Scientist: The target is the methylated-DNA-[protein]-cysteine S-methyltransferase DNA binding domain-containing protein from Dietzia.

Target sequence: MLDRLVAAIPSGYWTSYGVLAELLGTGARVVGTRLSTGGGPGAYRVLRADGSVSAGFHWSNPHETRSVREILESEGVEFTGAGRARPEYRLGPADLEDLLDISAAAAYEEER

Starting nanobody, numbered sequentially: EVQLVESGGGLVQAGGSLRLSCVASGISYPLYAMAWYRQPPGNERDWVATIFGSSTRYADSVKGRFTVSRDNAKNTLYLQMNSLEPEDTATYYCWDQISQIWGQGTLVTVSS

Backbone model:
């Protein structure tokens, strides 16, 4: 479910490991480990709570040469001079609950 | 089984307007997290606009000229494009974040 929820995060938005962990009933470290080693589409939209890119993040595509910041900026996410995503488009628990419900319904229909 | 079909593209003079439509079929959930992208001739696909719940986001190059909207009664996403410029020439694609499905695209050509 984690990977499907992360893939559903829309362009122009981001969220944190902690918010995902809280929603899914697990720890932020567990979420971070899962996303850093094969998180699939959208994993770059998941940042640390302070808006910084996790040092543990690695691209699944070895040919990707752009930074996480560059891609997020191309999707309209603003960064401070210190390299932290601004909170204006940070998704919170309520936003992700709606996405989780819709993504779960979509997954059920795909398995029919 | 989810399909997205764009329409409304065509040839238009600079300064003109077009409205693109994207009709979704095979979808069991409301249009919630969707986007428009465009691919200029010979270039990569670029983000244009996102609609997510009641929130909308736009690429800097189209802010103030383009408006994304949806009508869930018709399962349709719209892109109203005003004050078109030759650099808006591209194939425009509808994207559903939940199902991870692209439409086939509709060509917009803006002549000078």

All structures and binding outcomes here are computed, and none is measured.

What happens in the first trial, R57T?

Colleague: The binder's Arg57, in CDR2, hydrogen-bonds to the backbone of target Gly12 and Gly76 and rests against Tyr13 and Tyr89. With threonine, the design ranks far below the starting template and has no reliable binding pose. Threonine is probably too short to reach those backbone groups.

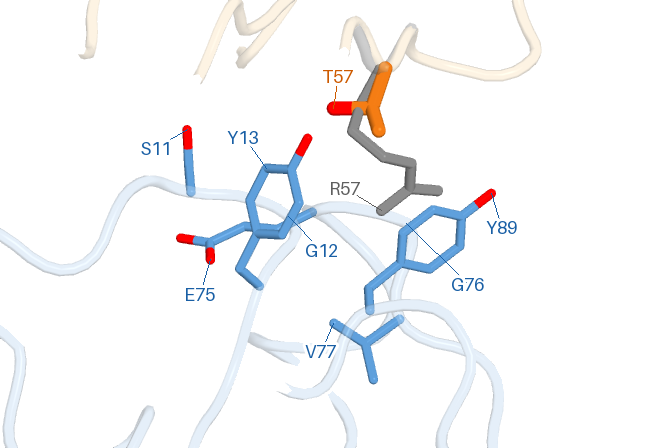
R57T overlaid on the template's pose near Gly12, Tyr13, Gly76 and Tyr89, with the old side chain gray, the new one orange and target residues blue. In every panel, a dashed line is a polar contact in that particular model; only those that persist from model to model count as bonds in the text.

Scientist: What about R57F, with a ring where arginine meets the target's two tyrosines?

Colleague: Computed binding drops sharply, and the binder's placement becomes uncertain. A ring could lie against tyrosines, but it cannot donate hydrogen bonds to the target's glycines, which likely matters more.

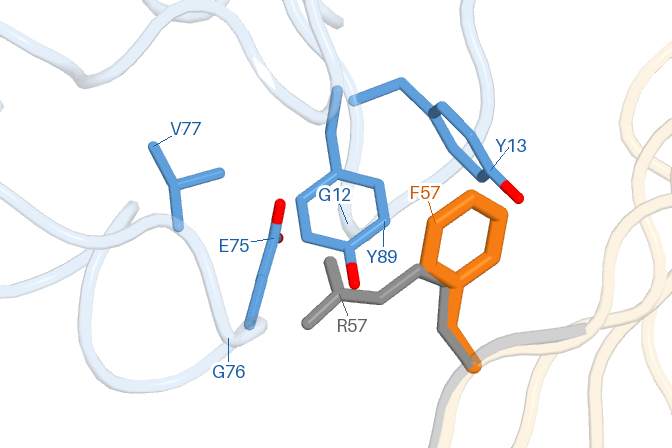
R57F overlaid on the template's pose, with target Gly12, Tyr13, Gly76 and Tyr89.

Scientist: How does T50I fare?

Colleague: Thr50, also in the binder's CDR2, hydrogen-bonds to both the backbone and side chain of target Ser11. The swap is predicted to be very damaging, leaving no dependable pose. Isoleucine keeps the branched shape but lacks the hydroxyl, so it may leave Ser11's polar groups covered and unpaired.

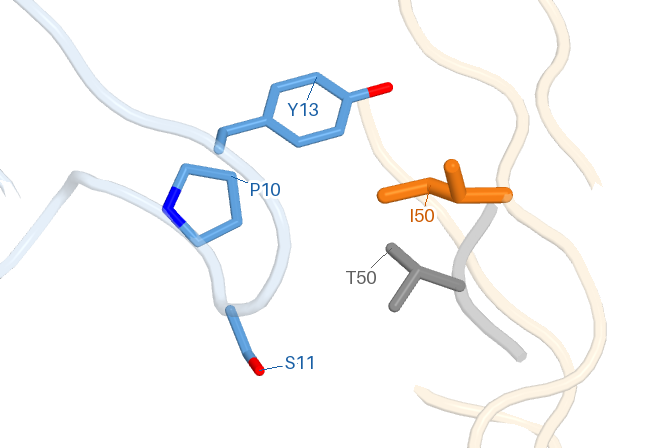
T50I beside target Pro10, Ser11 and Tyr13.

Scientist: What does F52V do?

Colleague: The binder's Phe52, in CDR2, nestles among target Pro10, Tyr13, Leu91, Asp95 and Leu99. Valine ranks much lower, with no settled pose. It is presumably too small to cover this mostly hydrophobic patch.

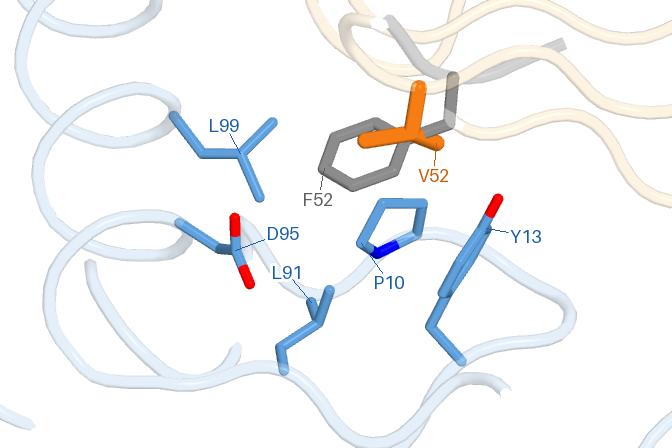
F52V among target Pro10, Tyr13, Leu91, Asp95 and Leu99.

Scientist: And F52W, putting a larger ring on that same patch?

Colleague: That is expected to hurt badly, and no clear pose emerges. With smaller and larger side chains both losing, I infer that the site fits phenylalanine closely.

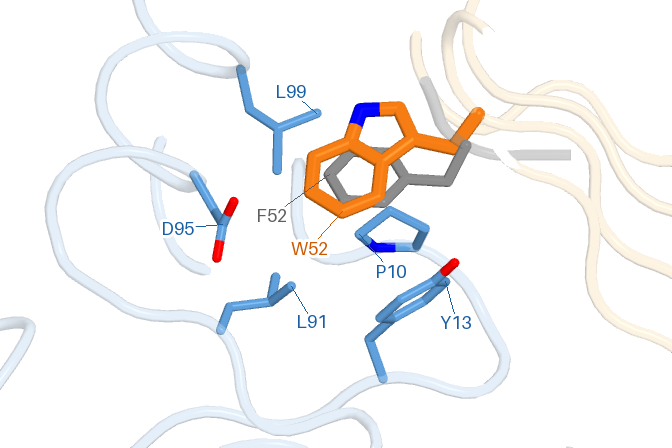
F52W with target Pro10, Tyr13, Leu91, Asp95 and Leu99.

Scientist: R57E reverses the charge of the binder residue that bonds to target Gly12 and Gly76. What follows?

Colleague: Computed binding goes down steeply, and the complex is poorly defined. Backbone carbonyl oxygens need hydrogen-bond donors, which charged glutamate lacks. The target's nearby Glu75 may also repel it.

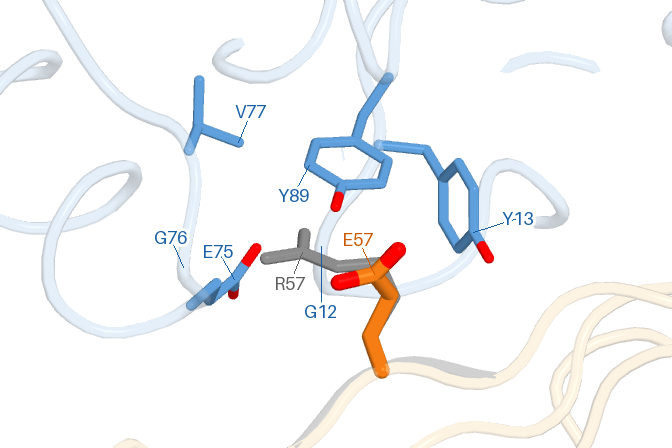
R57E overlaid on the template's pose, with target Gly12, Glu75 and Gly76.

Scientist: And R57I, between those same target glycines and tyrosines?

Colleague: It ranks far lower, without a trustworthy pose. Isoleucine offers a hydrophobic surface, but it seems to lack the reach and the donor groups that this spot favors.

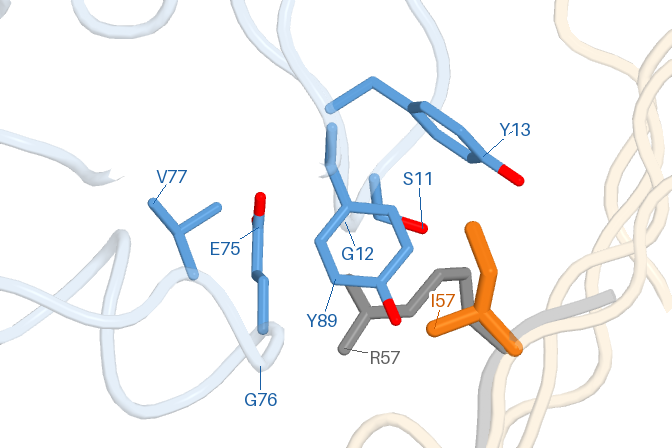
R57I overlaid on the template's pose, with target Gly12, Tyr13, Gly76 and Tyr89.

Scientist: What does T50F do in place of the threonine bonded to target Ser11?

Colleague: The predicted damage is severe, and the binder has no convincing placement. Like isoleucine, phenylalanine removes the hydroxyl and adds bulk. Either change could be responsible, and these swaps don't separate them.

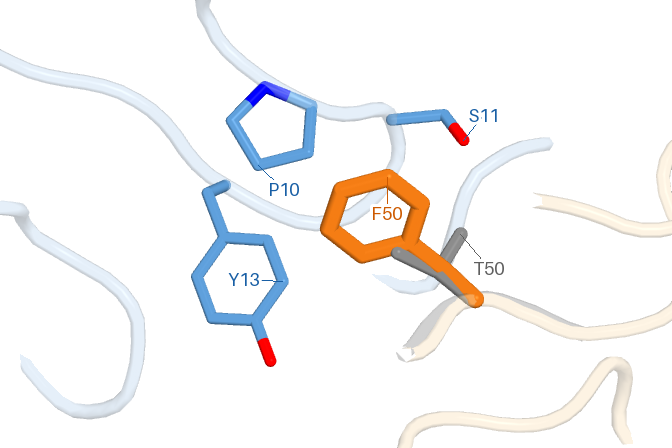
T50F overlaid on the template's pose, with target Pro10, Ser11 and Tyr13.

Scientist: What about Q97L, in CDR3?

Colleague: The binder's Gln97 hydrogen-bonds to the backbone of target Ala7 and lies along Ala8, Ile9 and Pro10. Leucine is expected to hurt greatly, and the pose becomes unreliable. Although those neighbors are nonpolar, their exposed backbone probably needs glutamine's amide as a partner.

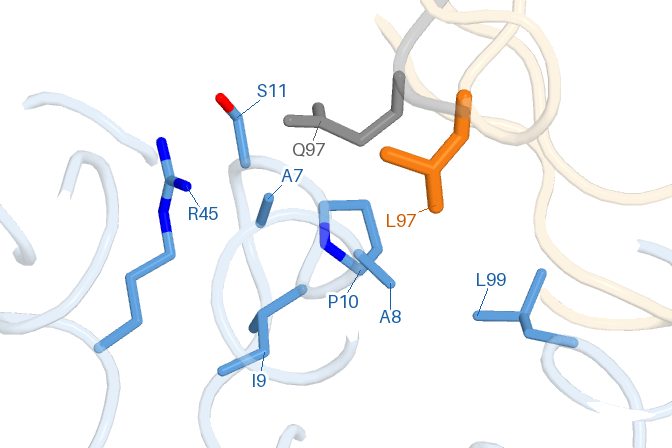
Q97L alongside target Ala7, Ala8, Ile9 and Pro10.

Scientist: How does Y32D come out?

Colleague: Tyr32, in the binder's CDR1, hydrogen-bonds to target Asp98 and also touches Leu99 and Ile102. Aspartate ranks higher, so this design becomes the template. Asp32 keeps only the Ile102 contact. The contacts don't explain the gain, though it suggests that the tyrosine's bond is dispensable.

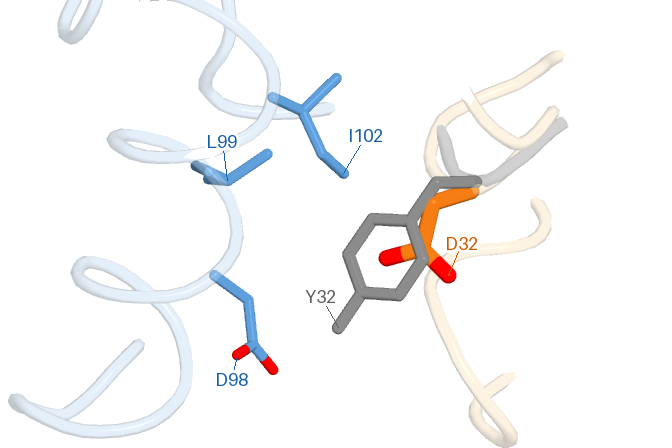
Y32D near target Asp98, Leu99 and Ile102.

Scientist: With Asp32 in place, what does S99R do?

Colleague: The binder's Ser99, in CDR3, has no consistent contact with the target. Arginine is predicted to be advantageous and joins the template. It forms a salt bridge with target Glu109, while binder Tyr29 gains contact with target Ala105, and binder Ile98 with target Ala8. The long, positive side chain likely helps by reaching an acid that serine cannot.

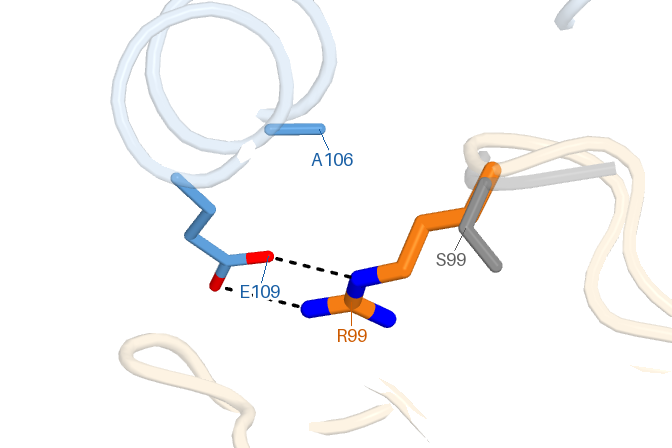
S99R with target Ala106 and Glu109.

Scientist: And next door, I98F?

Colleague: The binder's Ile98 sits against target Ala8 and Ile102. With phenylalanine, computed binding falls a long way and no credible pose remains. Both side chains are hydrophobic, so the ring's size or shape may be a poor fit between these helical residues.

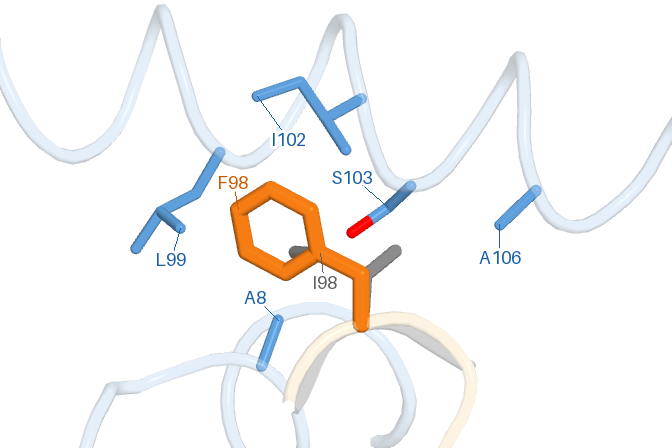
I98F with target Ala8, Leu99, Ile102 and Ala106.

Scientist: What comes of S55R?

Colleague: Ser55, in the binder's CDR2, hydrogen-bonds to target Tyr13. The swap is expected to help, and the template now carries it along with Y32D and S99R. Arg55 trades that bond for a salt bridge with target Asp95, and binder Arg57 gains a hydrogen bond to the backbone of target Glu75. Pairing with another surface acid plausibly outweighs the lost serine bond.

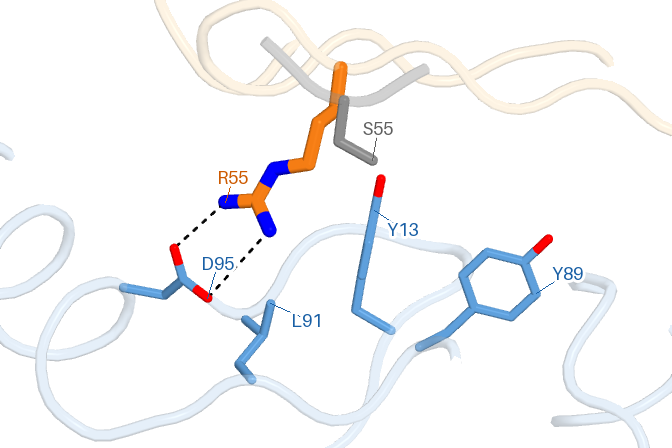
S55R near target Tyr13, Tyr89, Leu91 and Asp95.

Scientist: How does Q97M do on this template?

Colleague: Here the binder's Gln97 bonds to the backbone of both target Ala7 and Ser11, still lying along Ala8, Ile9 and Pro10. Methionine ranks far lower, and its pose is uncertain. It has similar length and flexibility but no amide, which again points to the hydrogen bonds.

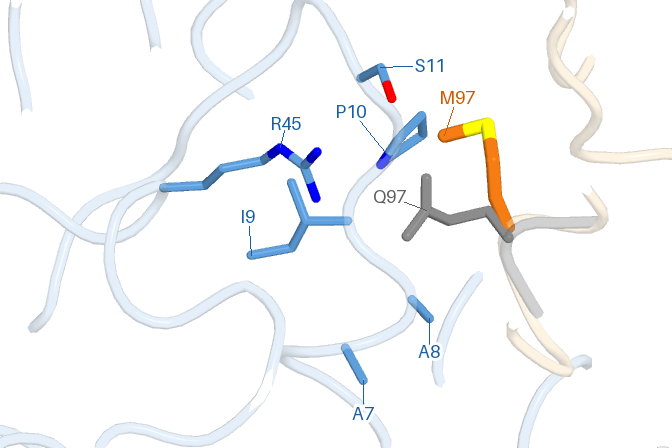
Q97M overlaid on the template's pose, with target Ala7, Ala8, Ile9, Pro10 and Ser11.

Scientist: And Q97I, against that same stretch of the target?

Colleague: It is predicted to be highly damaging. Ile97 touches target Ala8 and Pro10 but makes neither backbone bond. Elsewhere, binder Trp47 gains contact with target Ser11 and Gly12, and binder Arg55 pairs with target Asp98. However, binder Tyr29 loses target Ile102 and Glu109, and binder Ala33 loses target Pro10. Without the amide as an anchor, the interface appears to shift.

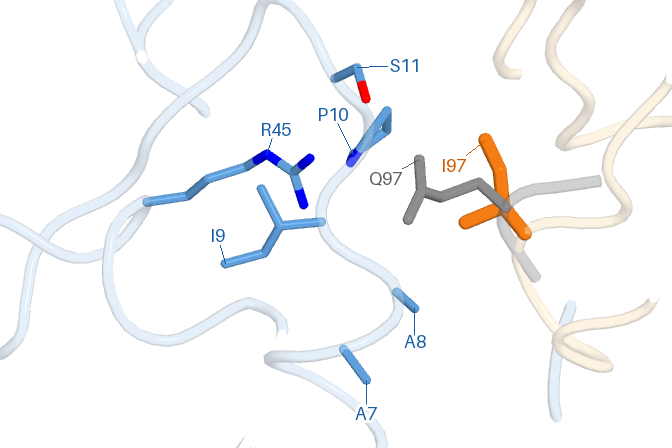
Q97I beside target Ala7, Ala8, Pro10 and Ser11.

Scientist: Q97E has glutamine's shape, with an acid replacing the amide that bonds to target Ala7 and Ser11. What is the result?

Colleague: Computed binding goes down, though less than with the hydrophobic swaps. Glu97 touches target Pro10 and bonds to Ser11's backbone and side chain, but the Ala7 bond is gone, and binder Ile98 loses target Ala8. Glutamate can accept hydrogen bonds but not donate them, so it probably does only part of glutamine's job.

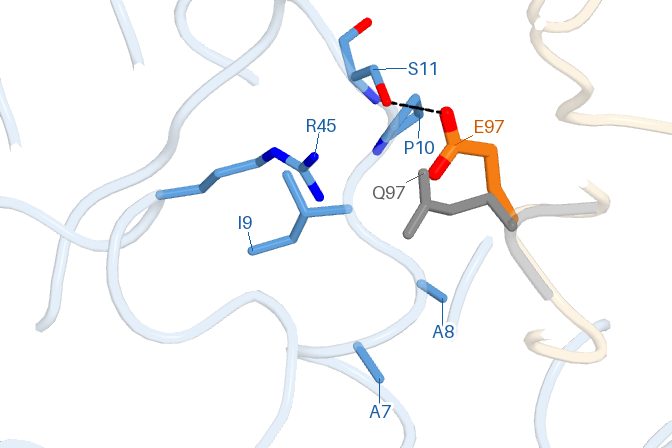
Q97E with target Ala7, Ala8, Pro10 and Ser11.

Scientist: What about R57K?

Colleague: In this template, binder Arg57 bonds to the backbone of target Gly12, Glu75 and Gly76 and contacts Tyr13 and Tyr89. Lysine is predicted to be tolerated, ranking about the same, and the template keeps arginine. Lys57 preserves all those backbone bonds and the Tyr89 contact, though not the one with Tyr13. A long, positive hydrogen-bond donor seems to be what counts.

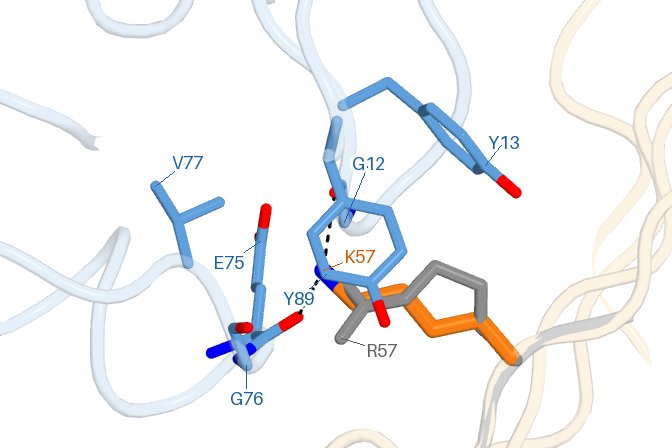
R57K with target Gly12, Tyr13, Glu75, Gly76 and Tyr89.

Scientist: And G26R?

Colleague: Gly26, in the binder's CDR1, only grazes target Glu109. With arginine, computed binding is essentially unchanged, so the swap is not carried forward. Arg26 forms a salt bridge with Glu109, and binder Arg99 gains contact with target Ala106. But binder Ser28 loses its hydrogen bonds to Glu109, and binder Tyr29 loses target Ile102. The gains and losses may cancel, particularly since Arg99 already pairs with that acid.

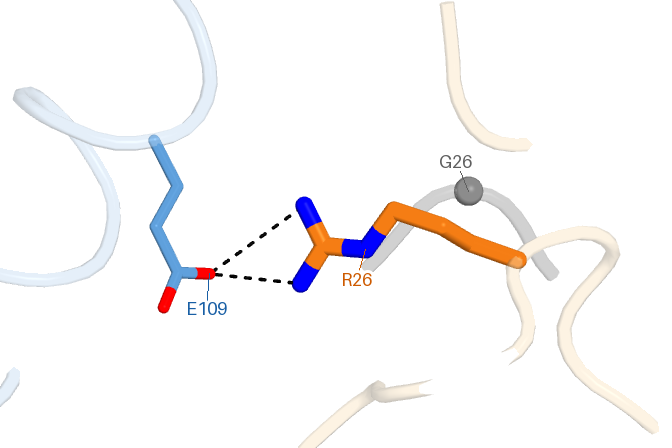
G26R near target Glu109.

Scientist: Which design is best overall?

Colleague: The one carrying Y32D, S55R and S99R. It ranks far higher than the starting nanobody, and its interface is predicted with confidence.

Its sequence is: EVQLVESGGGLVQAGGSLRLSCVASGISYPLDAMAWYRQPPGNERDWVATIFGSRTRYADSVKGRFTVSRDNAKNTLYLQMNSLEPEDTATYYCWDQIRQIWGQGTLVTVSS

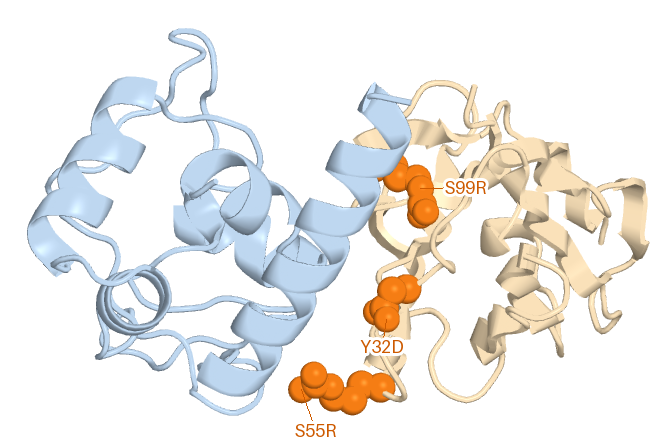
The whole final complex, with the target pale blue, the binder pale orange and the side chains changed by Y32D, S55R and S99R as orange spheres.

Scientist: So what does this target want from a binder?

Colleague: The predictions favor polar partners for its exposed backbone. Binder position 57 needs a long, positive donor, arginine or lysine, for target Gly12, Glu75 and Gly76. Position 97 does best with glutamine's amide for target Ala7 and Ser11, and position 50 with threonine's small, hydroxyl-bearing side chain for Ser11.

They also favor closely fitted hydrophobic groups: binder Phe52 against target Pro10, Leu91 and Leu99, and binder Ile98 against target Ala8 and Ile102. Around these, arginines at binder positions 55 and 99 are expected to help, pairing with target Asp95 and Glu109. Aspartate outranks tyrosine at binder position 32, for unclear reasons.

The predictions argue against hydrophobic replacements at binder positions 50, 57 and 97, acids at 57 or 97, a short side chain at 57, resizing Phe52, and a ring at 98. An extra salt bridge to target Glu109 brings no predicted gain when it displaces existing contacts.